# A minibinder against the Reelin domain of Spondin-1

The target is the Reelin domain of mouse Spondin-1: FSDETLDKVTKSEGYCSRILRAQGTRREGYTEFSLRVEGDPDFYKPGSSYRVTLSAAPPSYFRGFTLIALKENQEGDKEEDHAGTFQIIDEEETQFMSNCPVAVTESTPRRRTRIQVFWIAPPTGTGCVILKASIVQKRIIYFQDEGSLTKKLCEQDPTLDGVTDR

The starting design is a 70-residue minibinder: MPERITYPEKARWALRRKPAYIEQLFEEARRDPGEAPSTAALLLMKVAQLTGVPFNPEVIDEVVEELRRQ

Structure prediction before any mutation:
């Protein structure tokens, strides 16, 4: 078993999507976790920065997570299926995935109730984006479309330019 | 064709790539034995993140047993 064998596996086509499809047994009660955008906006302004928080309601906690932003109707098979750019706030808590740099993951395996990153919205013309998270708690990985671990944001109407929180 | 990669081999590979993270995983498992299932899940997720090999929760018990051999 060599580094060369693993390196071949990591470079195969569709790599990012295989990471994002990793799923465990989902557990009833996943609403203990939430993915929120500060200010709870209905729309994003192209190029603007948004604080994104993934949190667990006490006494719940999580040790691992994955956070991505997808263009609407994309499965994440390719890097171009993702929209916007995450910025790390606390590198002791969050980092980019080594082989899927559009995604954010935990820097340490310790228990936590909250992480935060900035998300820089994509340029004009991208349309709707879906922020998605997965959570690792014990043997259960939570992944949910349309639930508390997803947030959909569509491009703001140019005639209604708004102020976004930082 | 790539050979089948076992989870102990994947764990050793991950340790060489992310030594601080994997050492913390093992330390947490020693510190709190009730966390062994979550440590196994995290290890499998980290290996999936590093290698692209799909995470399979059905092998968690095998990985927990292997962690005890460490």
């Amino acid at each position: 078993f060599s580094d060369e064998t693993l390196d071949k596996v990591t470079k195969s086509e569709g790599y990012c999507s295989r990471i994002l499809r990793a799923q465990g047994t989902r557990r009833e009660g996943y609403t203990e976790f939430s993915l929120r955008v500060e200010g709870d906006p209905d729309f994003y302004k192209p190029g603007s920065s948004y604080r994104v928080t993934l949190s667990a309601a006490p006494p719940s906690y999580f040790r691992g997570f994955t956070l991505i932003a997808l263009k609407e109707n994309q499965e994440g098979d390719k890097e171009e299926d993702h929209a916007g750019t995450f910025q790390i706030i606390d590198e002791e808590e969050t980092q980019f995935m080594s082989n899927c740099p559009v995604a954010v993951t935990e820097s340490t395996p310790r228990r936590r109730t909250r992480i935060q990153v900035f998300w820089i919205a994509p340029p004009t013309g991208t349309g709707c984006v879906i922020l998605k998270a997965s959570i690792v708690q014990k043997r259960i990985i939570y992944f949910q479309d349309e639930g508390s671990l997803t947030k959909k944001l569509c491009e703001q109407d140019p005639t209604l330019d708004g102020v976004t929180d930082r | 064709m790539p050979e089948r990669i076992t989870y102990p081999e994947k764990a050793r590979w991950a340790l060489r790539r992310k030594p601080a993270y994997i050492e913390q995983l093992f330390e947490e498992a020693r510190r709190d034995p009730g966390e062994a299932p979550s440590t196994a899940a995290l290890l499998l997720m980290k290996v999936a993140q590093l290698t692209g090999v799909p995470f399979n929760p059905e092998v968690i018990d095998e990985v927990v047993e292997e962690l005890r051999r460490q």

Binder helix 3 lies across the middle of the site, meeting target Y61, R63, E106, V136 and K138. Helix 2 covers target E106 to P109, helix 1 meets target D3, L6 and D7, and helix 4 reaches target R139.

Every structure and effect here comes from a computer model's assessment of the interface, not from measurement. Each variant is built on the best design so far, called the working design, and compared with it. Residues belong to the binder unless marked as the target's.

## The rim and the surface around target R63

The first variant, K18→R/P57→E, scores level with the starting design. K18 hydrogen-bonds to target Q95 and S98, and arginine keeps only the latter bond. In helix 4, E57 replaces a glancing contact with a hydrogen bond to target T25 and a salt bridge to target R27. The exchange brings no net benefit, and neither mutation is kept.

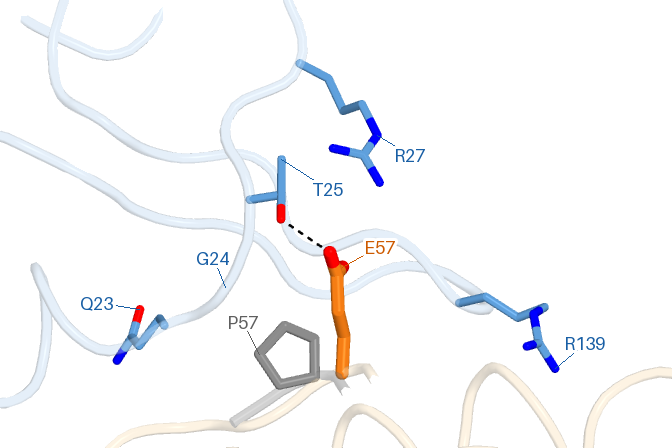
P57→E near target Q23, T25 and R27, with the old side chain gray, the new one orange and target residues blue. Each close-up shows one of several predicted models, with close polar atoms joined by dashes; a bond that most other predictions lack is treated as absent in the text.

With L42→W in helix 3, predicted affinity decreases. Leucine rests against target R63, P109 and V136. Tryptophan trades target V136 for G64, and the binder shifts, losing polar contacts with target D3, D7 and S98. The large ring probably needs more room than this spot offers.

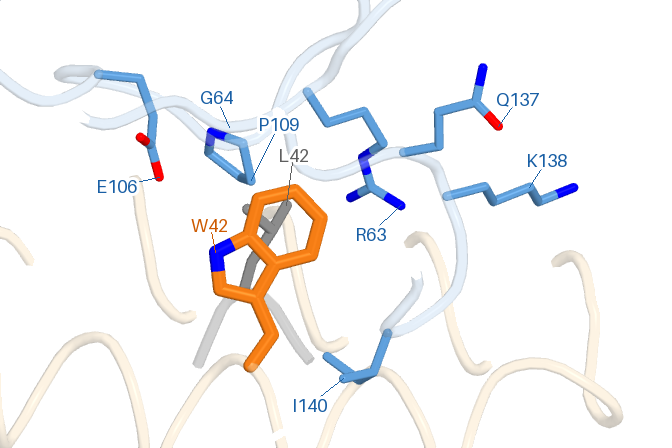
L42→W beside target R63, G64 and P109.

T39→K, a turn earlier in the same helix, is predicted to impair binding. Threonine hydrogen-bonds to target R63, whereas the lysine variant cannot be placed reliably on the target. Repulsion between two positive side chains is a plausible cause.

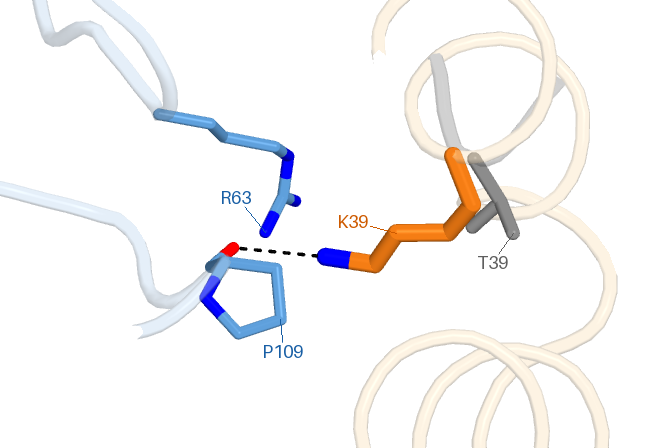
T39→K with target R63 and P109.

## The target's N-terminus and the flanking loops

W13→Y in helix 1 scores slightly above the starting design and gives the new working design. Tyrosine preserves the packing against target D3 and L6 but loses tryptophan's hydrogen bond to target D3. Elsewhere, P54 gains contact with target R18. The smaller ring evidently suffices, though the contacts do not clearly explain the gain.

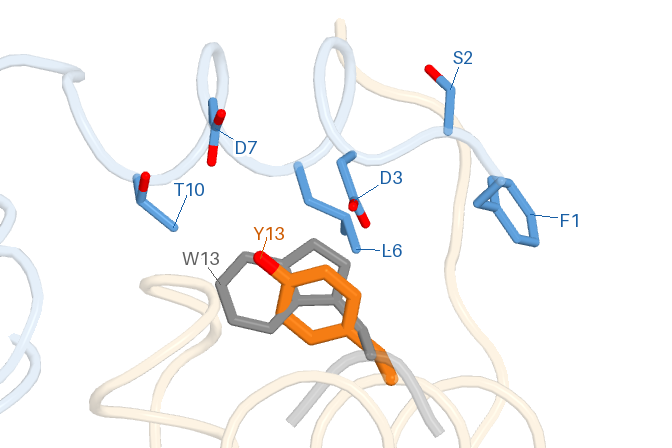
W13→Y among target F1, D3, L6 and D7.

I60→Y in helix 4 leaves predicted affinity about the same. Isoleucine touches target I140, while tyrosine lies against target K138 and R139 and hydrogen-bonds to the latter's backbone. The binder also shifts, and Q49 loses its hydrogen bond to target T105, so gains and losses may cancel. I60 stays.

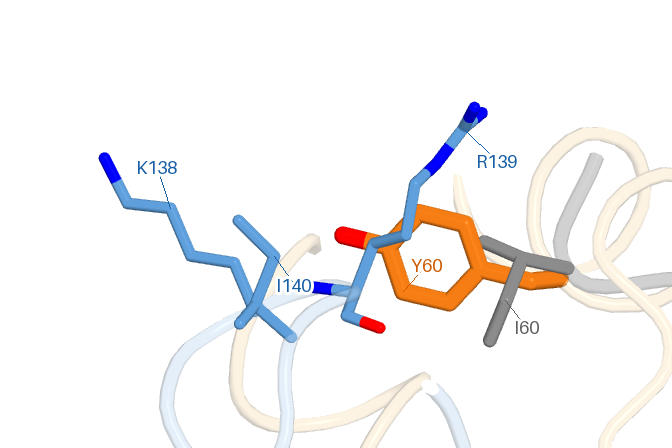
I60→Y alongside target K138, R139 and I140.

The variant E9→N/Y21→M/G52→V/P57→N scores far below the working design and has no dependable bound arrangement. Beforehand, E9 touches target F1, P57 touches target Q23, and Y21 covers target E106 to P109 while hydrogen-bonding to that glutamate. Methionine lacks both the ring and the hydroxyl, and valine could strain a loop suited to glycine, but no single mutation can be blamed.

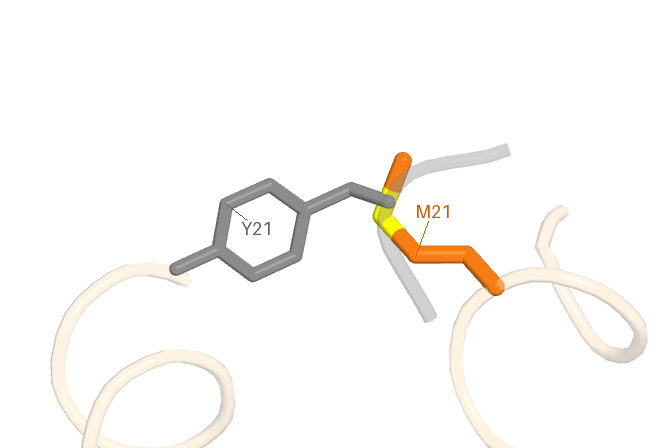
Y21→M, with the old binder superimposed on the new pose.

Predicted affinity decreases with A48→I in helix 3. Alanine only grazes target I19, and isoleucine does little more against target Y15, I19 and A22. Meanwhile, the D32 salt bridge to target R111 and the Q49 hydrogen bond to target T105 disappear. The added bulk may disturb the helix without providing useful packing.

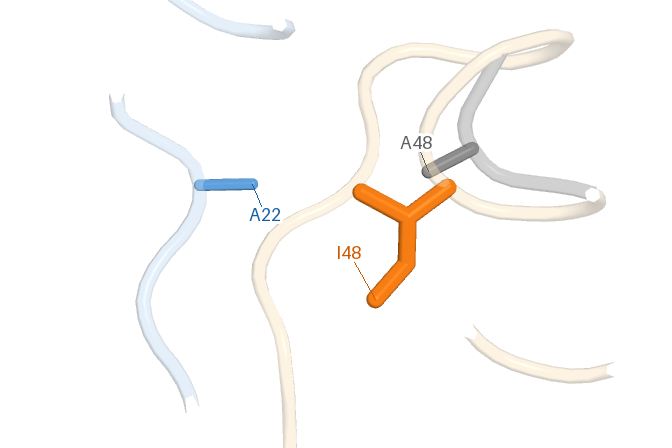
A48→I near target A22.

R4→L, in the binder's opening loop, makes no appreciable difference to predicted binding and is not kept. Arginine brushes target F1, and leucine finds no lasting partner, which suggests that this side chain contributes little.

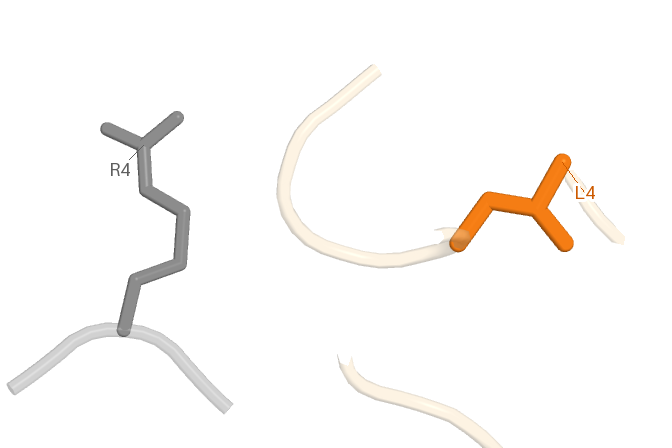
R4→L, with the old binder overlaid on the new pose.

## Helix 3 and the surrounding contacts

K18→M/L42→A increases predicted affinity, and both mutations enter the working design. Position 18 goes from marginal contact with target Q95 and S98 to none that persists. A42 still meets target R63 but releases target V136, which M45 takes up, and E28 gains a salt bridge to target R63. Given the tryptophan result, a small residue at 42 may let its neighbors settle better, although the two mutations are not tested separately.

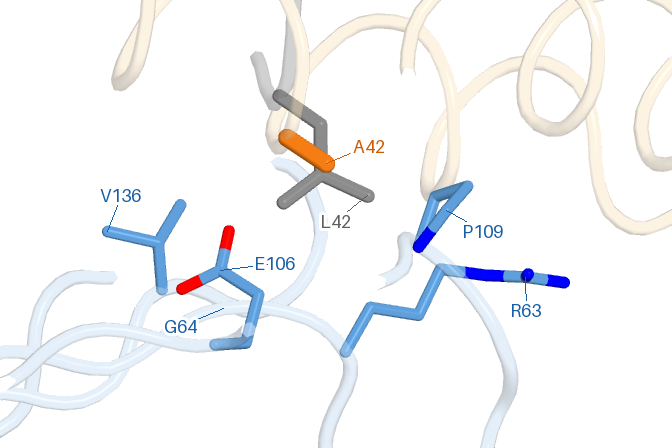
L42→A with target R63, P109 and V136.

I5→L/T39→L/A41→G/I60→Y scores below this working design. L5 keeps target F1 but loses target L6, L39 stays against target R63, and Y60 adds a hydrogen bond to the backbone of target R139. Glycine gives up most of alanine's contact with target K138 and generally destabilizes helices. That makes it a reasonable suspect, though not an isolated cause.

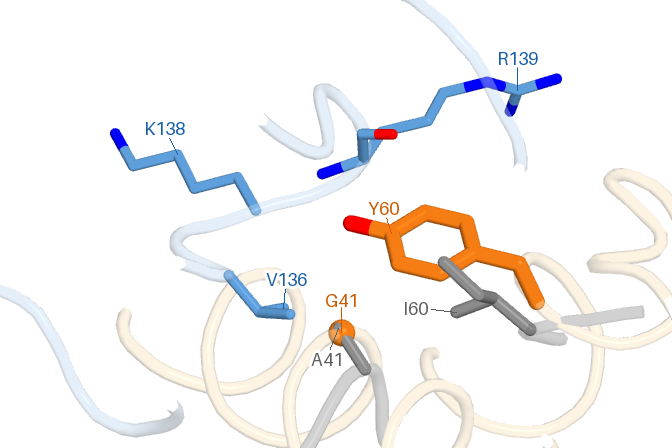
I60→Y and A41→G near target V136, K138 and R139.

The combination Y7→L/Y13→W/P54→D/P57→F is predicted to impair binding. Position 7 has no regular partner either way. W13 spreads over the target's N-terminus but lacks the hydrogen bond that Y13 now makes to target D7. Replacing the prolines removes their contacts with target Q23, G24 and R139, and the binder moves. Lost contacts and lost backbone rigidity could both contribute.

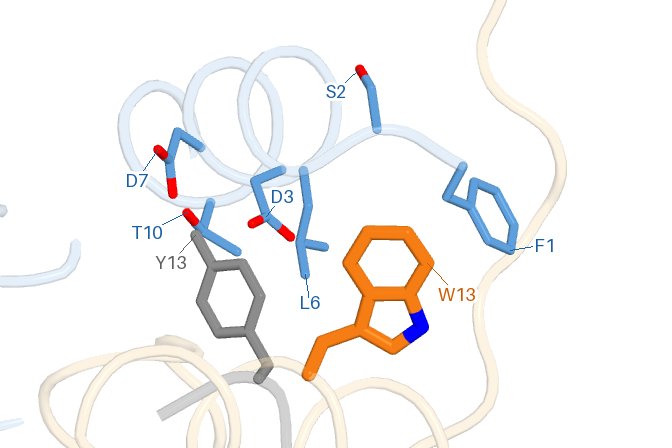
Y13→W among target F1, S2, D3, L6 and D7.

Predicted affinity holds steady with I5→L/K10→L/L25→I/P57→E. The conservative swaps preserve packing, L5 against target F1 and L6, and I25 against target P109, while position 10 stays out of contact. E57 exchanges proline's backbone hydrogen bond to target R139 for bonds to target T25, apparently an even trade. None of these mutations is carried forward.

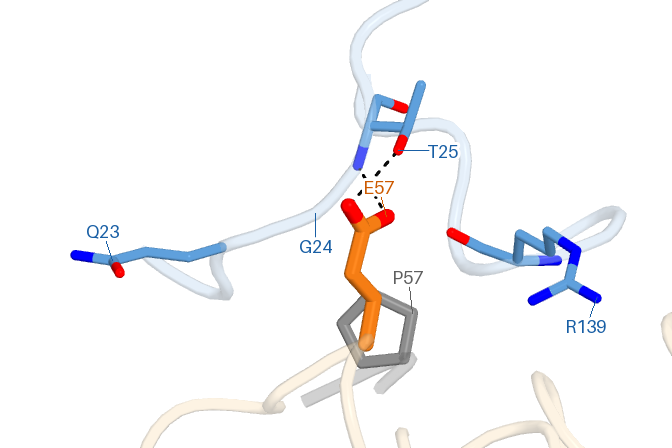
P57→E beside target G24, T25 and R139.

E3→R/M18→E/S38→Y/T39→L is predicted to improve binding and becomes the working design. R3 has no stable partner, and E18 only skims target Q95. In helix 3, Y38 gives up serine's hydrogen bond to target R63 but spans target Y61, Q137 and K138. L39 remains against target R63, and E35 regains its salt bridge to target R111. Broader packing by the aromatic ring is an attractive explanation, but the credit belongs to the whole set.

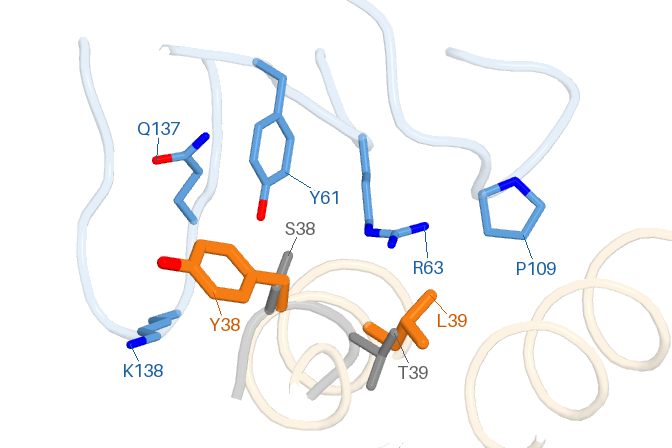
S38→Y and T39→L with target Y61, R63, Q137 and K138.

## Helix 2 and the stretch from helix 3 to helix 4

With K10→L/Q24→R/A48→I/V53→E, predicted affinity decreases sharply, and no trustworthy complex emerges. In the working design, K10 touches target F1, Q24 lies on target T108 and P109, and V53 meets target F1 and L6. Glutamate at 53 would put a charge against those hydrophobic residues, and A48→I has already been unfavorable alone. The loss may have several sources.

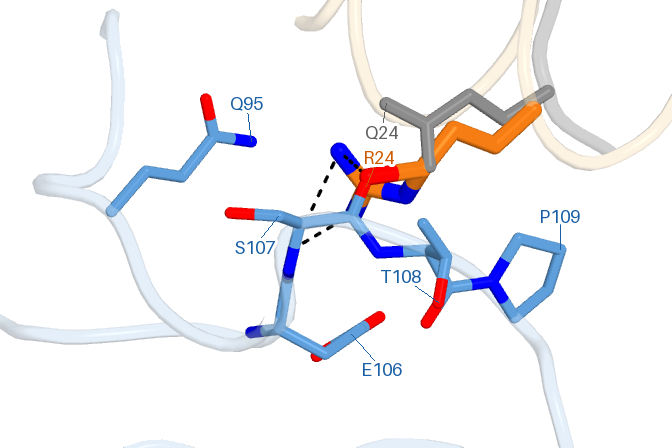
Q24→R near target T108 and P109, with the old binder superimposed on the new pose.

V53→W/N56→I, in the loop after helix 3, scores below the working design. Despite its size, tryptophan keeps only target F1 and loses target L6. I56 drops asparagine's faint contact with target Q23, and K46 loses its salt bridge to target E106. Extra hydrophobic surface seems to find little to cover here.

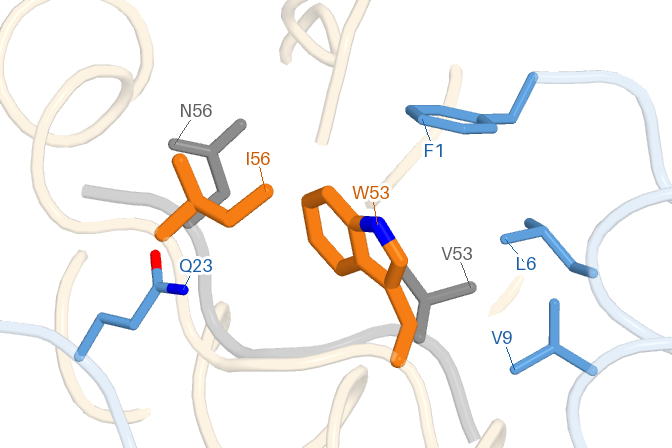
V53→W and N56→I with target F1, L6 and Q23.

P57→Q has essentially no effect on predicted binding, so proline stays. In this design proline sits at the fringe of target Q23 and R139, and glutamine is just as loosely associated with target R139 and I140. As in the glutamate variants, a polar side chain appears tolerated here.

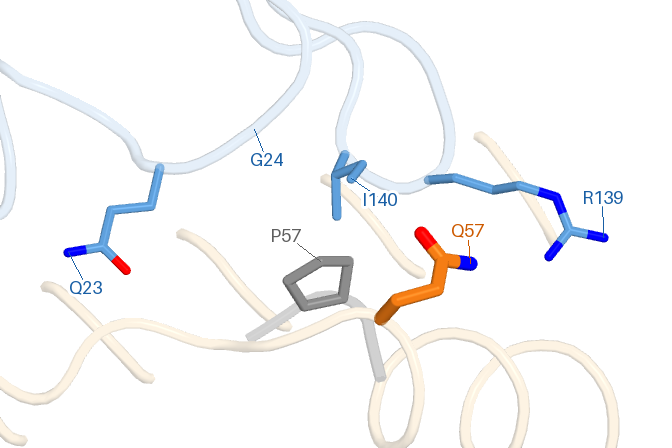
P57→Q near target Q23, R139 and I140.

L39→D/Q49→T is predicted to impair binding severely, leaving the binder's placement uncertain. L39 lies against target R63, while Q49 contacts target M97 and hydrogen-bonds to target T105. Threonine may be too short to replace glutamine. Aspartate might seem a natural partner for arginine, but it offers little nonpolar surface, and both new residues suit helices less well. Either mutation could be responsible.

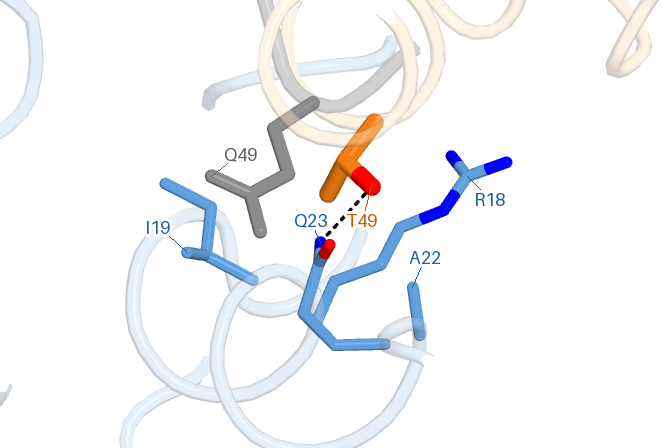
Q49→T with target R18, I19, A22 and Q23, the old binder overlaid on the new pose.

## The surface around target K138 and R139

Y7→M/A41→F scores far below the working design. Position 7 remains out of contact. In helix 3, alanine fits against target Q137 and K138, whereas phenylalanine reaches target V136 and K138 to I141. The binder is displaced, and E35, P37 and Y38 each lose a contact. The ring probably wins its own packing at its neighbors' expense.

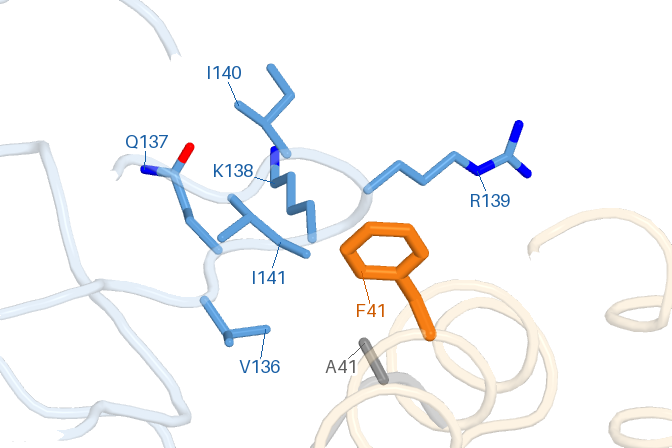
A41→F alongside target V136 to I141.

I60→Y, now made on a design carrying Y38, L39 and A42, slightly increases predicted affinity and is kept. Both side chains lie against target K138 and R139, so local contacts do not explain the gain. Farther away, Y13 recovers target L6 and R16 forms a salt bridge with target D3. The same mutation was neutral earlier, suggesting that its small effect depends on the surrounding design.

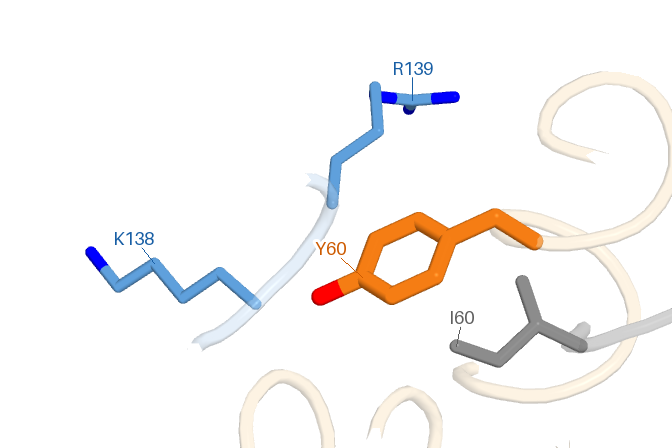
I60→Y against target K138 and R139.

## The whole interface

The best design overall carries E3→R/W13→Y/K18→E/S38→Y/T39→L/L42→A/I60→Y. It scores far above the start, although its predicted interface is only moderately confident.

Its sequence is: MPRRITYPEKARYALRREPAYIEQLFEEARRDPGEAPYLAAALLMKVAQLTGVPFNPEVYDEVVEELRRQ

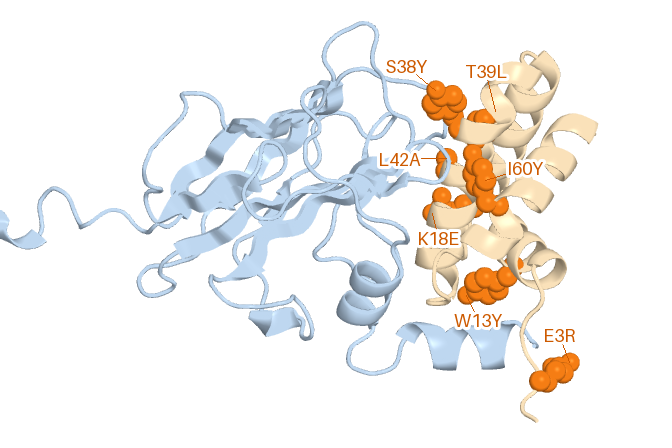
The final complex, with the target pale blue, the binder pale orange and side chains that differ from the start as orange spheres.

The predictions favor acidic residues facing the target's arginines: E28 and E35 at target R63, E35 also at target R111, and D61 at target R139. Helix 1 reverses the pattern, with R16 and R17 facing target D3 and D7. Tyrosines at 13, 21, 38 and 60 supply aromatic packing, and the first two also make hydrogen bonds. M45 offers a hydrophobic side chain to target V136 and I141, and Q49 a long polar one to target T105. Many of these roles are inferred from modelled contacts rather than from single mutations.

Within helix 3, the favored arrangement combines tyrosine at 38 and uncharged leucine at 39 with small alanines at 41, 42 and 48. The predictions argue against bulk at 42 or 48 and lysine at 39. Less directly, because other mutations came with them, they disfavor aspartate at 39, glycine or phenylalanine at 41, and the tested replacements of Y21, Q49 and V53. Extra polar contacts from position 57 bring no evident benefit. Above all, the predictions favor side chains that fit the central surface without displacing their neighbors.